Mutating a nanobody against an archaeal endonuclease

The target is an endonuclease from Euryarchaeota, possibly a single domain of it: MKLTGLSNFVILKGEKLSKNRKICDHVIFIGNDRTIIVIVEFKSRNARPSEIEKKFTNCSTAALDILEKCDSPQYEFYHIVIVRNWRPHEYRKIVNMSLAIRGKRYPIIPLAKEVSLSDVLSRFQY

The starting nanobody, numbered sequentially along its chain, is: QVQLVESGGGLVQAGGSLRLSCAASGLTISIYNMGWFRQAPGKEREFVAAISRDGRTDYADSVKGRFTISRDNSKNTQYLQMNSLKPEDTAVYYCAANPFRPTRSERKYQYWGQGTQVTVSS

Predicted starting complex, target first:
């Protein structure tokens, strides 16, 4: 399935990248001149900031291990957590967090319950 | 709670200048792409300017050369310097934050201010 404006992407379940760690639900690789890596976590409730941070760090590290095998192209990360029922205090903490991955800091992007994986992909179409 | 608060709007004569400020709280602007949009009466909201988290700027053709976007990370505040103002610049100006790729598309901007009125008299 292709989205308008996206020609090459791969969606992997996080469990395919690592079996023995806290890991995210999905990793999306979008290919062009640089690789866009979208890390996605779905939660129904209780989006604990420390748990999200650990899952996203582990997933990001695993994704980069894959890219190392492909001659480490230029990349950029997006870290998205989608929660059915956000607790206000968890939302506030997530918005103020950043992840340090290989010396660069990334925000965590909280999204609402109506957002599907295809909605996430559409955020990156041209 | 995320707050983006615009200030510095007002009434100014054509050819004049204004500087808008957007003070952010509850989010750290240095890790976001920041933008300005405007909405004139009876029109759709349109892109004005953006500054990416790595400092690159983008401007709508209608304001290029006249407007300058900047930010001060230590004050968690972005600015829009507006020079050579024209009556067609009259609008409510909105500060916005985008955690995604740099873009002119308002639907990618997740956090928004309440807006500040700019009125340019002829």
């Amino acid at each position: 399935m292709k989205l308008t404006g996206l020609s090459n992407f791969v969606i992997l379940k996080g469990e395919k990248l690592s079996k023995n760690r806290k890991i995210c639900d999905h990793v999306i690789f979008i290919g062009n001149d640089r690789t866009i890596i979208v890390i996605v976590e779905f939660k129904s409730r209780n989006a604990r900031p420390s748990e999200i941070e650990k899952k996203f760090t582990n997933c990001s590290t695993a994704a980069l291990d894959i890219l190392e095998k492909c001659d480490s192209p230029q990349y950029e990360f997006y870290h998205i957590v989608i929660v059915r029922n956000w607790r206000p205090h968890e939302y506030r903490k997530i918005v103020n967090m950043s992840l340090a991955i290989r010396g660069k800091r990334y925000p965590i992007i909280p999204l609402a319950k109506e957002v599907s994986l295809s909605d996430v992909l559409s955020r990156f179409q041209y | 709670q995320v707050q983006l608060v615009e200030s510095g709007g007002g009434l100014v004569q054509a050819g004049g200048s204004l500087r808008l400020s957007c003070a952010a709280s509850g989010l750290t602007i240095s890790i976001y792409n920041m933008g300005w949009f405007r909405q004139a009466p009876g029109k759709e909201r349109e892109f004005v300017a953006a500054i990416s988290r790595d400092g690159r700027t983008d401007y709508a053709d209608s304001v290029k050369g006249r407007f300058t976007i900047s930010r001060d990370n230590s004050k968690n505040t972005q600015y829009l310097q507006m020079n050579s103002l024209k009556p067609e610049d009259t609008a409510v100006y909105y500060c916005a934050a985008n955690p995604f790729r740099p873009t002119r598309s308002e639907r990618k901007y997740q956090y928004w201010g309440q807006g500040t009125q700019v009125t340019v008299s002829s």

Every structure and binding effect here is a computer prediction, not a measurement.

We begin with two CDR3 mutations, R101->I and P102->Y. R101 lies against the target's I36 and Y78 and forms a salt bridge with E76, while P102 has no lasting contact. The pair is expected to help greatly and becomes our reference, the design to beat. I101 gives up the salt bridge and settles against the target's Y78 and F124, and Y102 still makes no steady contact. That aromatic patch probably suits a nonpolar side chain, though we cannot divide the credit between the mutations.

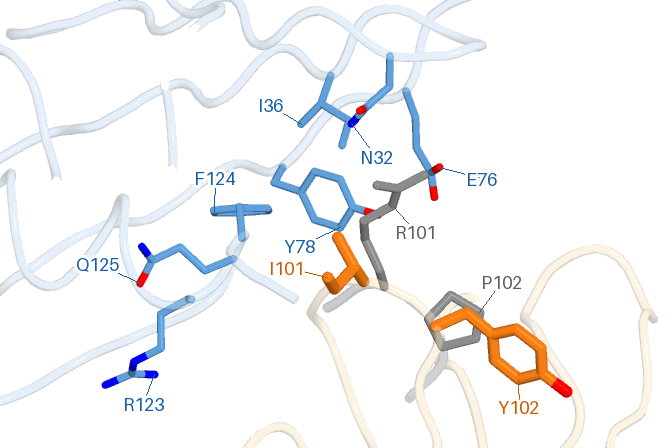
R101->I and P102->Y near target residues E76, Y78 and F124, with old side chains gray, new ones orange and the target blue. Only one of the repeated predictions is pictured each time, with dashes for its possible hydrogen bonds; a bond that most other predictions lack is treated as absent in the text.

Next comes I31->F in CDR1, where isoleucine rests on the target's S98, R105 and P107. This is expected to hurt badly, so the reference stands. Phenylalanine touches the same residues, and the contacts alone don't explain the loss. Perhaps the ring fits less comfortably.

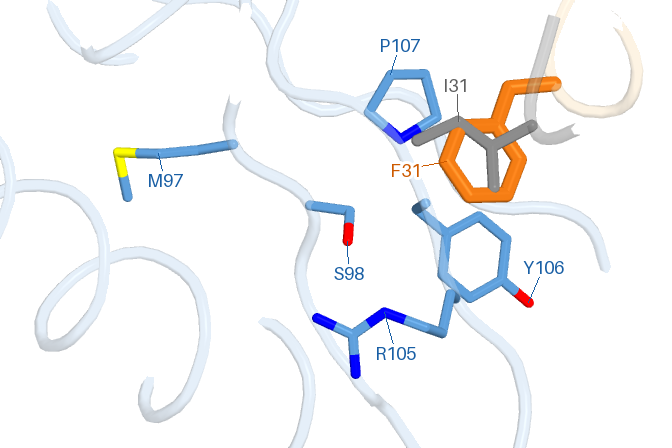
I31->F beside target residues S98, R105 and P107.

Back in CDR3, we try K108->Y. The lysine leans on the target's R123. The change is expected to help, and we carry it forward. Tyrosine keeps that contact and adds hydrogen bonds to the target backbone at R123 and Q125. These likely contribute, as may removing a positive charge from beside an arginine.

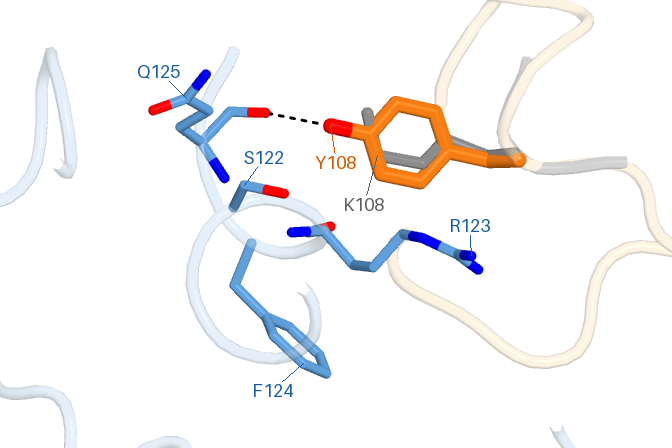
K108->Y with target residues R123 and Q125.

The following trial pairs Y32->L in CDR1 with Y108->L. Y32 sits against the target's P107, and Y108 makes the contacts we just saw. Together they are expected to hurt severely, and both tyrosines stay. The nanobody adopts a different pose, with L32 lacking any steady contact and L108 meeting the target's V95 and P110. Leucine has neither ring nor hydroxyl, so either mutation could have removed an anchor.

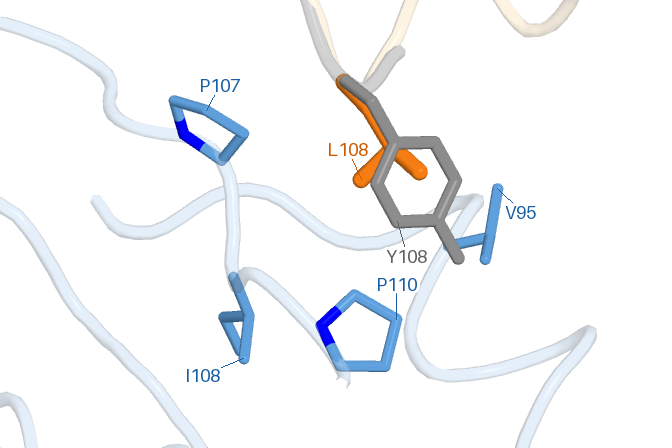
Y108->L with target residues V95 and P110, the old binder overlaid on the new pose.

Now consider I31->P, with the reference's isoleucine touching the target's R105 and P107. We expect this to hurt a great deal, and set it aside. Proline retains only P107. New hydrogen bonds, from the binder's T28 to the target's N96 and the binder's Y111 to the target's Y91, don't compensate. Proline may be too short here, or may distort the loop.

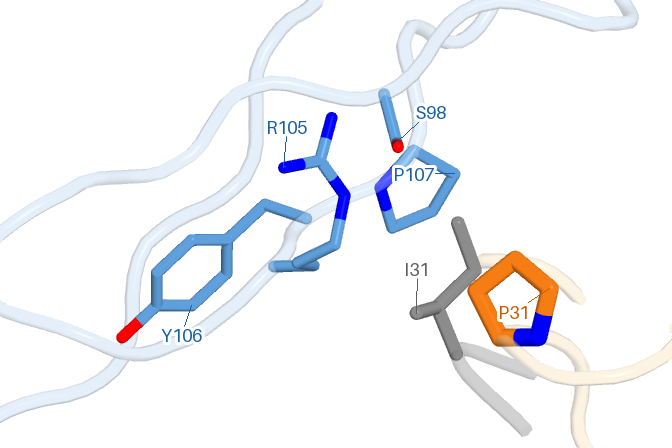
I31->P beside target residues R105 and P107.

Y32->F takes the hydroxyl off the ring that lies on the target's P107. It is expected to hurt, and tyrosine remains. Phenylalanine still reaches P107, which suggests the hydroxyl has a role of its own. In the starting design Y32 hydrogen-bonds to the target's V95 backbone, but that bond isn't evident in the reference, so the explanation is tentative.

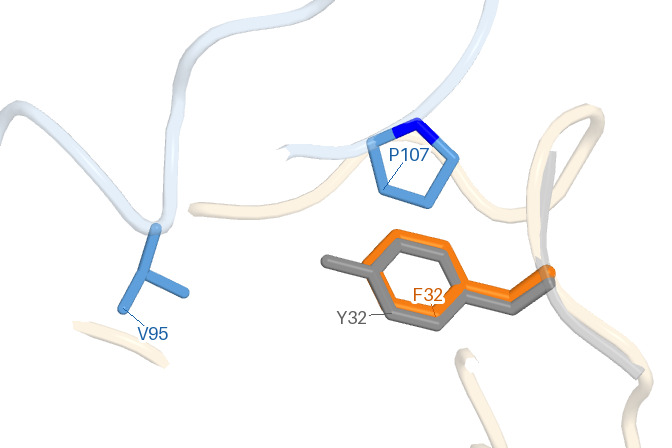
Y32->F with target residues V95 and P107.

Moving to CDR2, we make R53->K, replacing an arginine that only grazes the target's Y78 and P107. Lysine is expected to help and joins the reference. It forms a salt bridge with the target's E76, while the binder's L27 gains a contact with the target's V95. Both side chains are positive, so the advantage probably lies in how the shorter lysine places its charge.

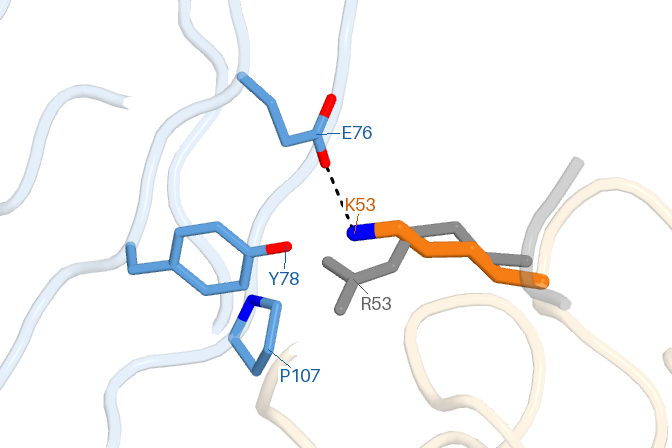
R53->K with target residues E76, Y78 and P107.

On this updated reference we revisit I31->F, where isoleucine contacts the target's S98, R105 and P107. Again the mutation is expected to hurt badly and is dropped. The local partners are unchanged, but distant contacts shift. The binder's L27 leaves the target's V95, R107 loses a hydrogen bond to the target's S122 backbone, and Y108 moves its own from R123 to S122. The larger ring may nudge the whole nanobody.

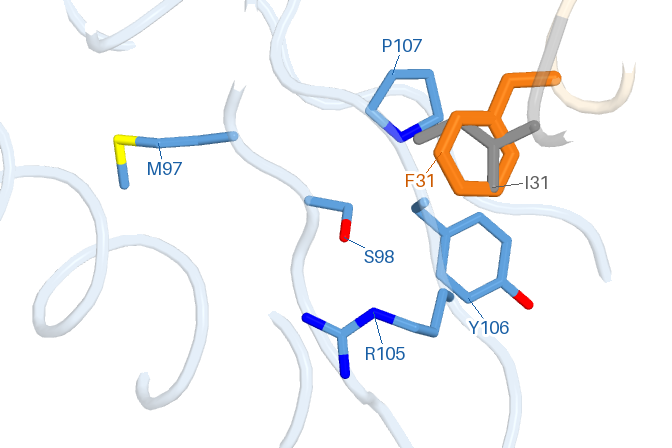
I31->F in the K53 design, with target residues S98, R105 and P107.

We then combine F100->E and Y108->F in CDR3. F100 nestles against the target's I109 and R123, and Y108 touches R123 and hydrogen-bonds to its backbone. The combination is expected to hurt heavily, leaving the reference in place. No reliable binding pose emerges. A charge beside the target's nonpolar I109 could be costly, and so could losing the tyrosine hydroxyl; this trial can't separate them.

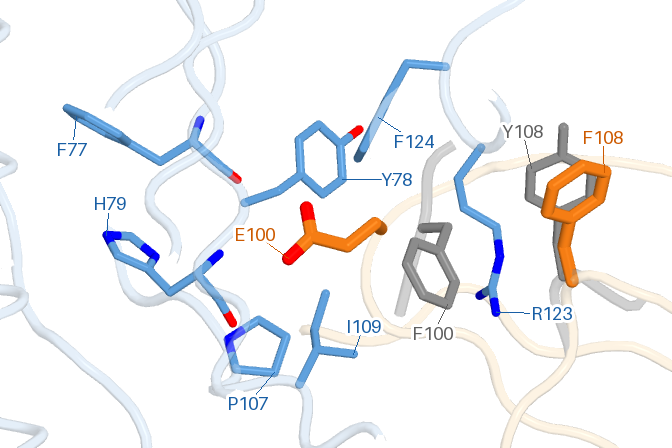
F100->E and Y108->F overlaid on the earlier pose, near target residues I109, R123 and F124.

What about Y32->R, at the ring resting on the target's P107? It is expected to hurt considerably, and we keep tyrosine. The complex can't be modelled with confidence. A flexible, charged chain is presumably a poor substitute for a flat ring against proline.

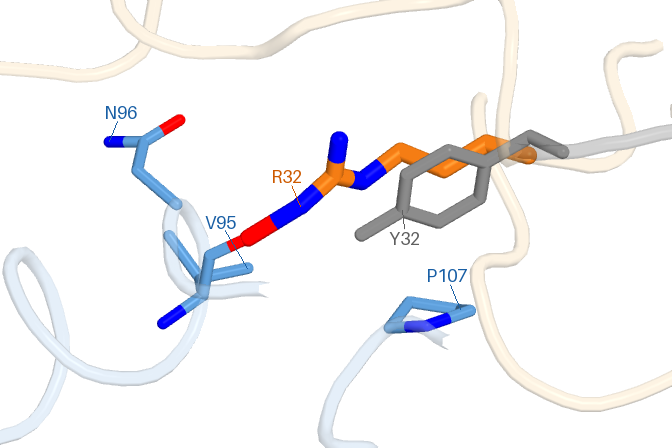
Y32->R near target residues V95, N96 and P107.

K53->N changes the lysine that pairs with the target's E76. We expect it to hurt sharply, so lysine stays. The predicted pose becomes uncertain, plausibly because asparagine is short and neutral and cannot form the salt bridge.

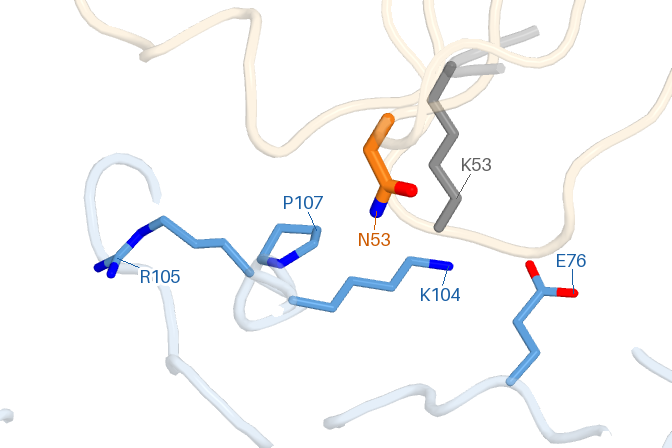
K53->N with target residues E76, K104 and R105.

In CDR1, G26->H adds a side chain where glycine just brushes the target's V95 and N96. This is expected to hurt a lot and is not kept. Histidine makes no firmer contact, and the binder's neighboring L27 loses its hold on V95. The loop may need a backbone shape that glycine adopts more easily.

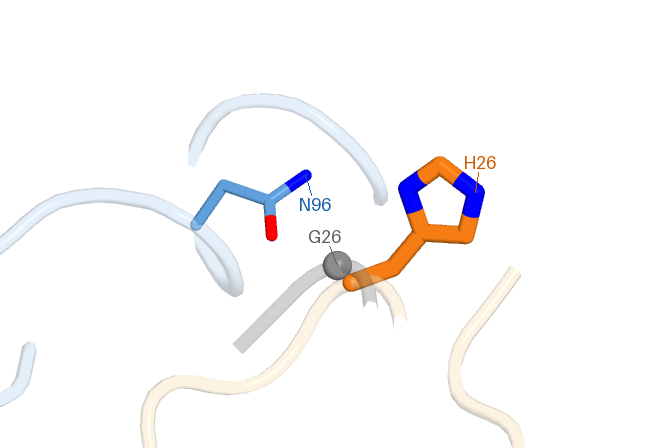
G26->H beside target residue N96.

With K53->E, we reverse the charge on the binder's side of the salt bridge to E76. The reversal is expected to hurt greatly, and the reference holds. No convincing pose is found. Glutamate would likely repel the target's E76, although the asparagine result suggests that losing the positive charge is damaging enough.

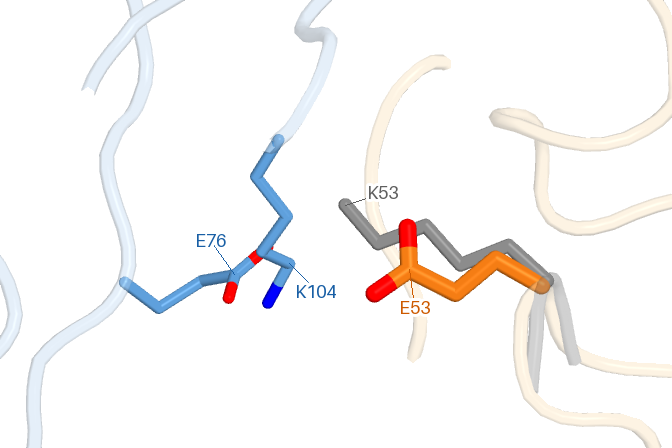
K53->E overlaid on the earlier pose, with target residues E76 and K104.

I101->P alters the CDR3 residue now lying against the target's Y78, F124 and Y126. It is expected to make little difference, so isoleucine stays. Proline keeps all three partners. Elsewhere, the binder's R107 and Y108 lose hydrogen bonds to the target backbone, while G26 gains one with the target's N96 and F100 reaches the target's F124. These shifts may cancel, and the aromatic patch seems to accept either compact nonpolar residue.

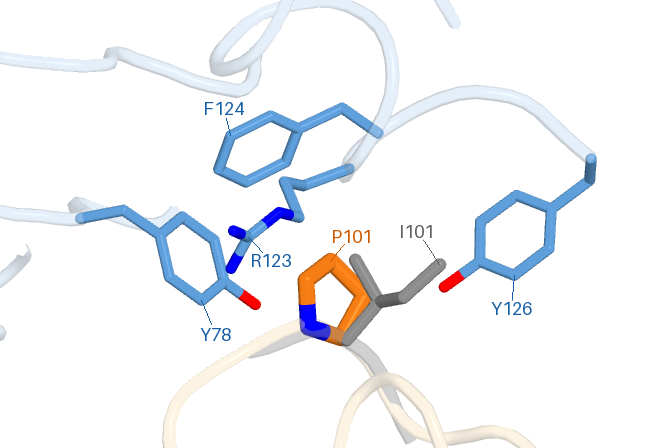
I101->P with target residues Y78, F124 and Y126.

Nearby, P99->A replaces a proline that presses on the target's I109. This is expected to hurt substantially, and proline is retained. The variant has no dependable pose. Proline probably supplies both a nonpolar contact and a stiff backbone that positions the rest of CDR3.

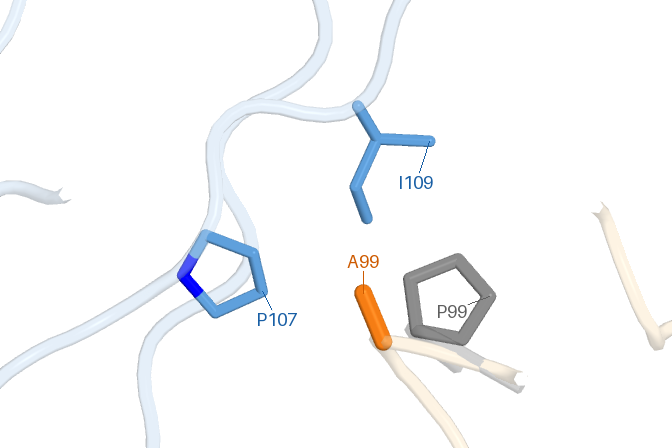
P99->A overlaid on the earlier pose, with target residues P107 and I109.

The best design overall carries R53->K, R101->I, P102->Y and K108->Y. It has a confidently modelled interface and is predicted to bind far better than the start: QVQLVESGGGLVQAGGSLRLSCAASGLTISIYNMGWFRQAPGKEREFVAAISKDGRTDYADSVKGRFTISRDNSKNTQYLQMNSLKPEDTAVYYCAANPFIYTRSERYYQYWGQGTQVTVSS

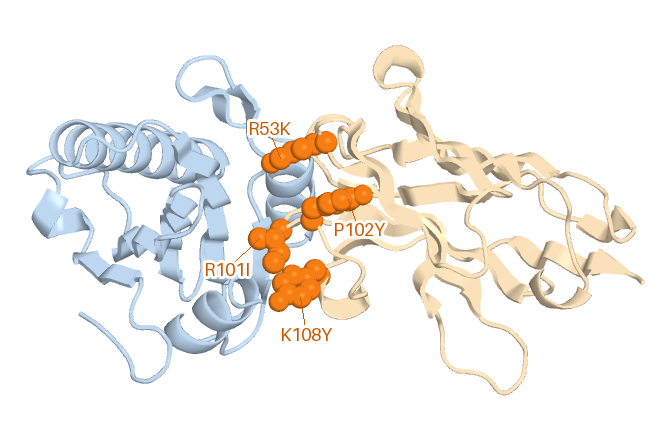
The final complex, with the target pale blue, the binder pale orange and the mutated side chains as orange spheres.

So what does this target want? The predictions favor a largely nonpolar CDR3: proline at 99 and phenylalanine at 100 against the target's I109, and isoleucine or proline at 101 against its Y78, F124 and Y126. They favor tyrosine at 108, hydrogen-bonding to the target backbone at R123, and lysine at 53, facing the target's E76. In CDR1 they prefer glycine at 26, isoleucine at 31 and tyrosine at 32, the latter two covering the target's P107. The cases for F100 and Y102 are less certain, since neither position is changed alone.

The predictions argue against phenylalanine or proline at 31, histidine at 26, alanine at 99, asparagine or glutamate at 53, and replacing the tyrosine at 32, even with phenylalanine.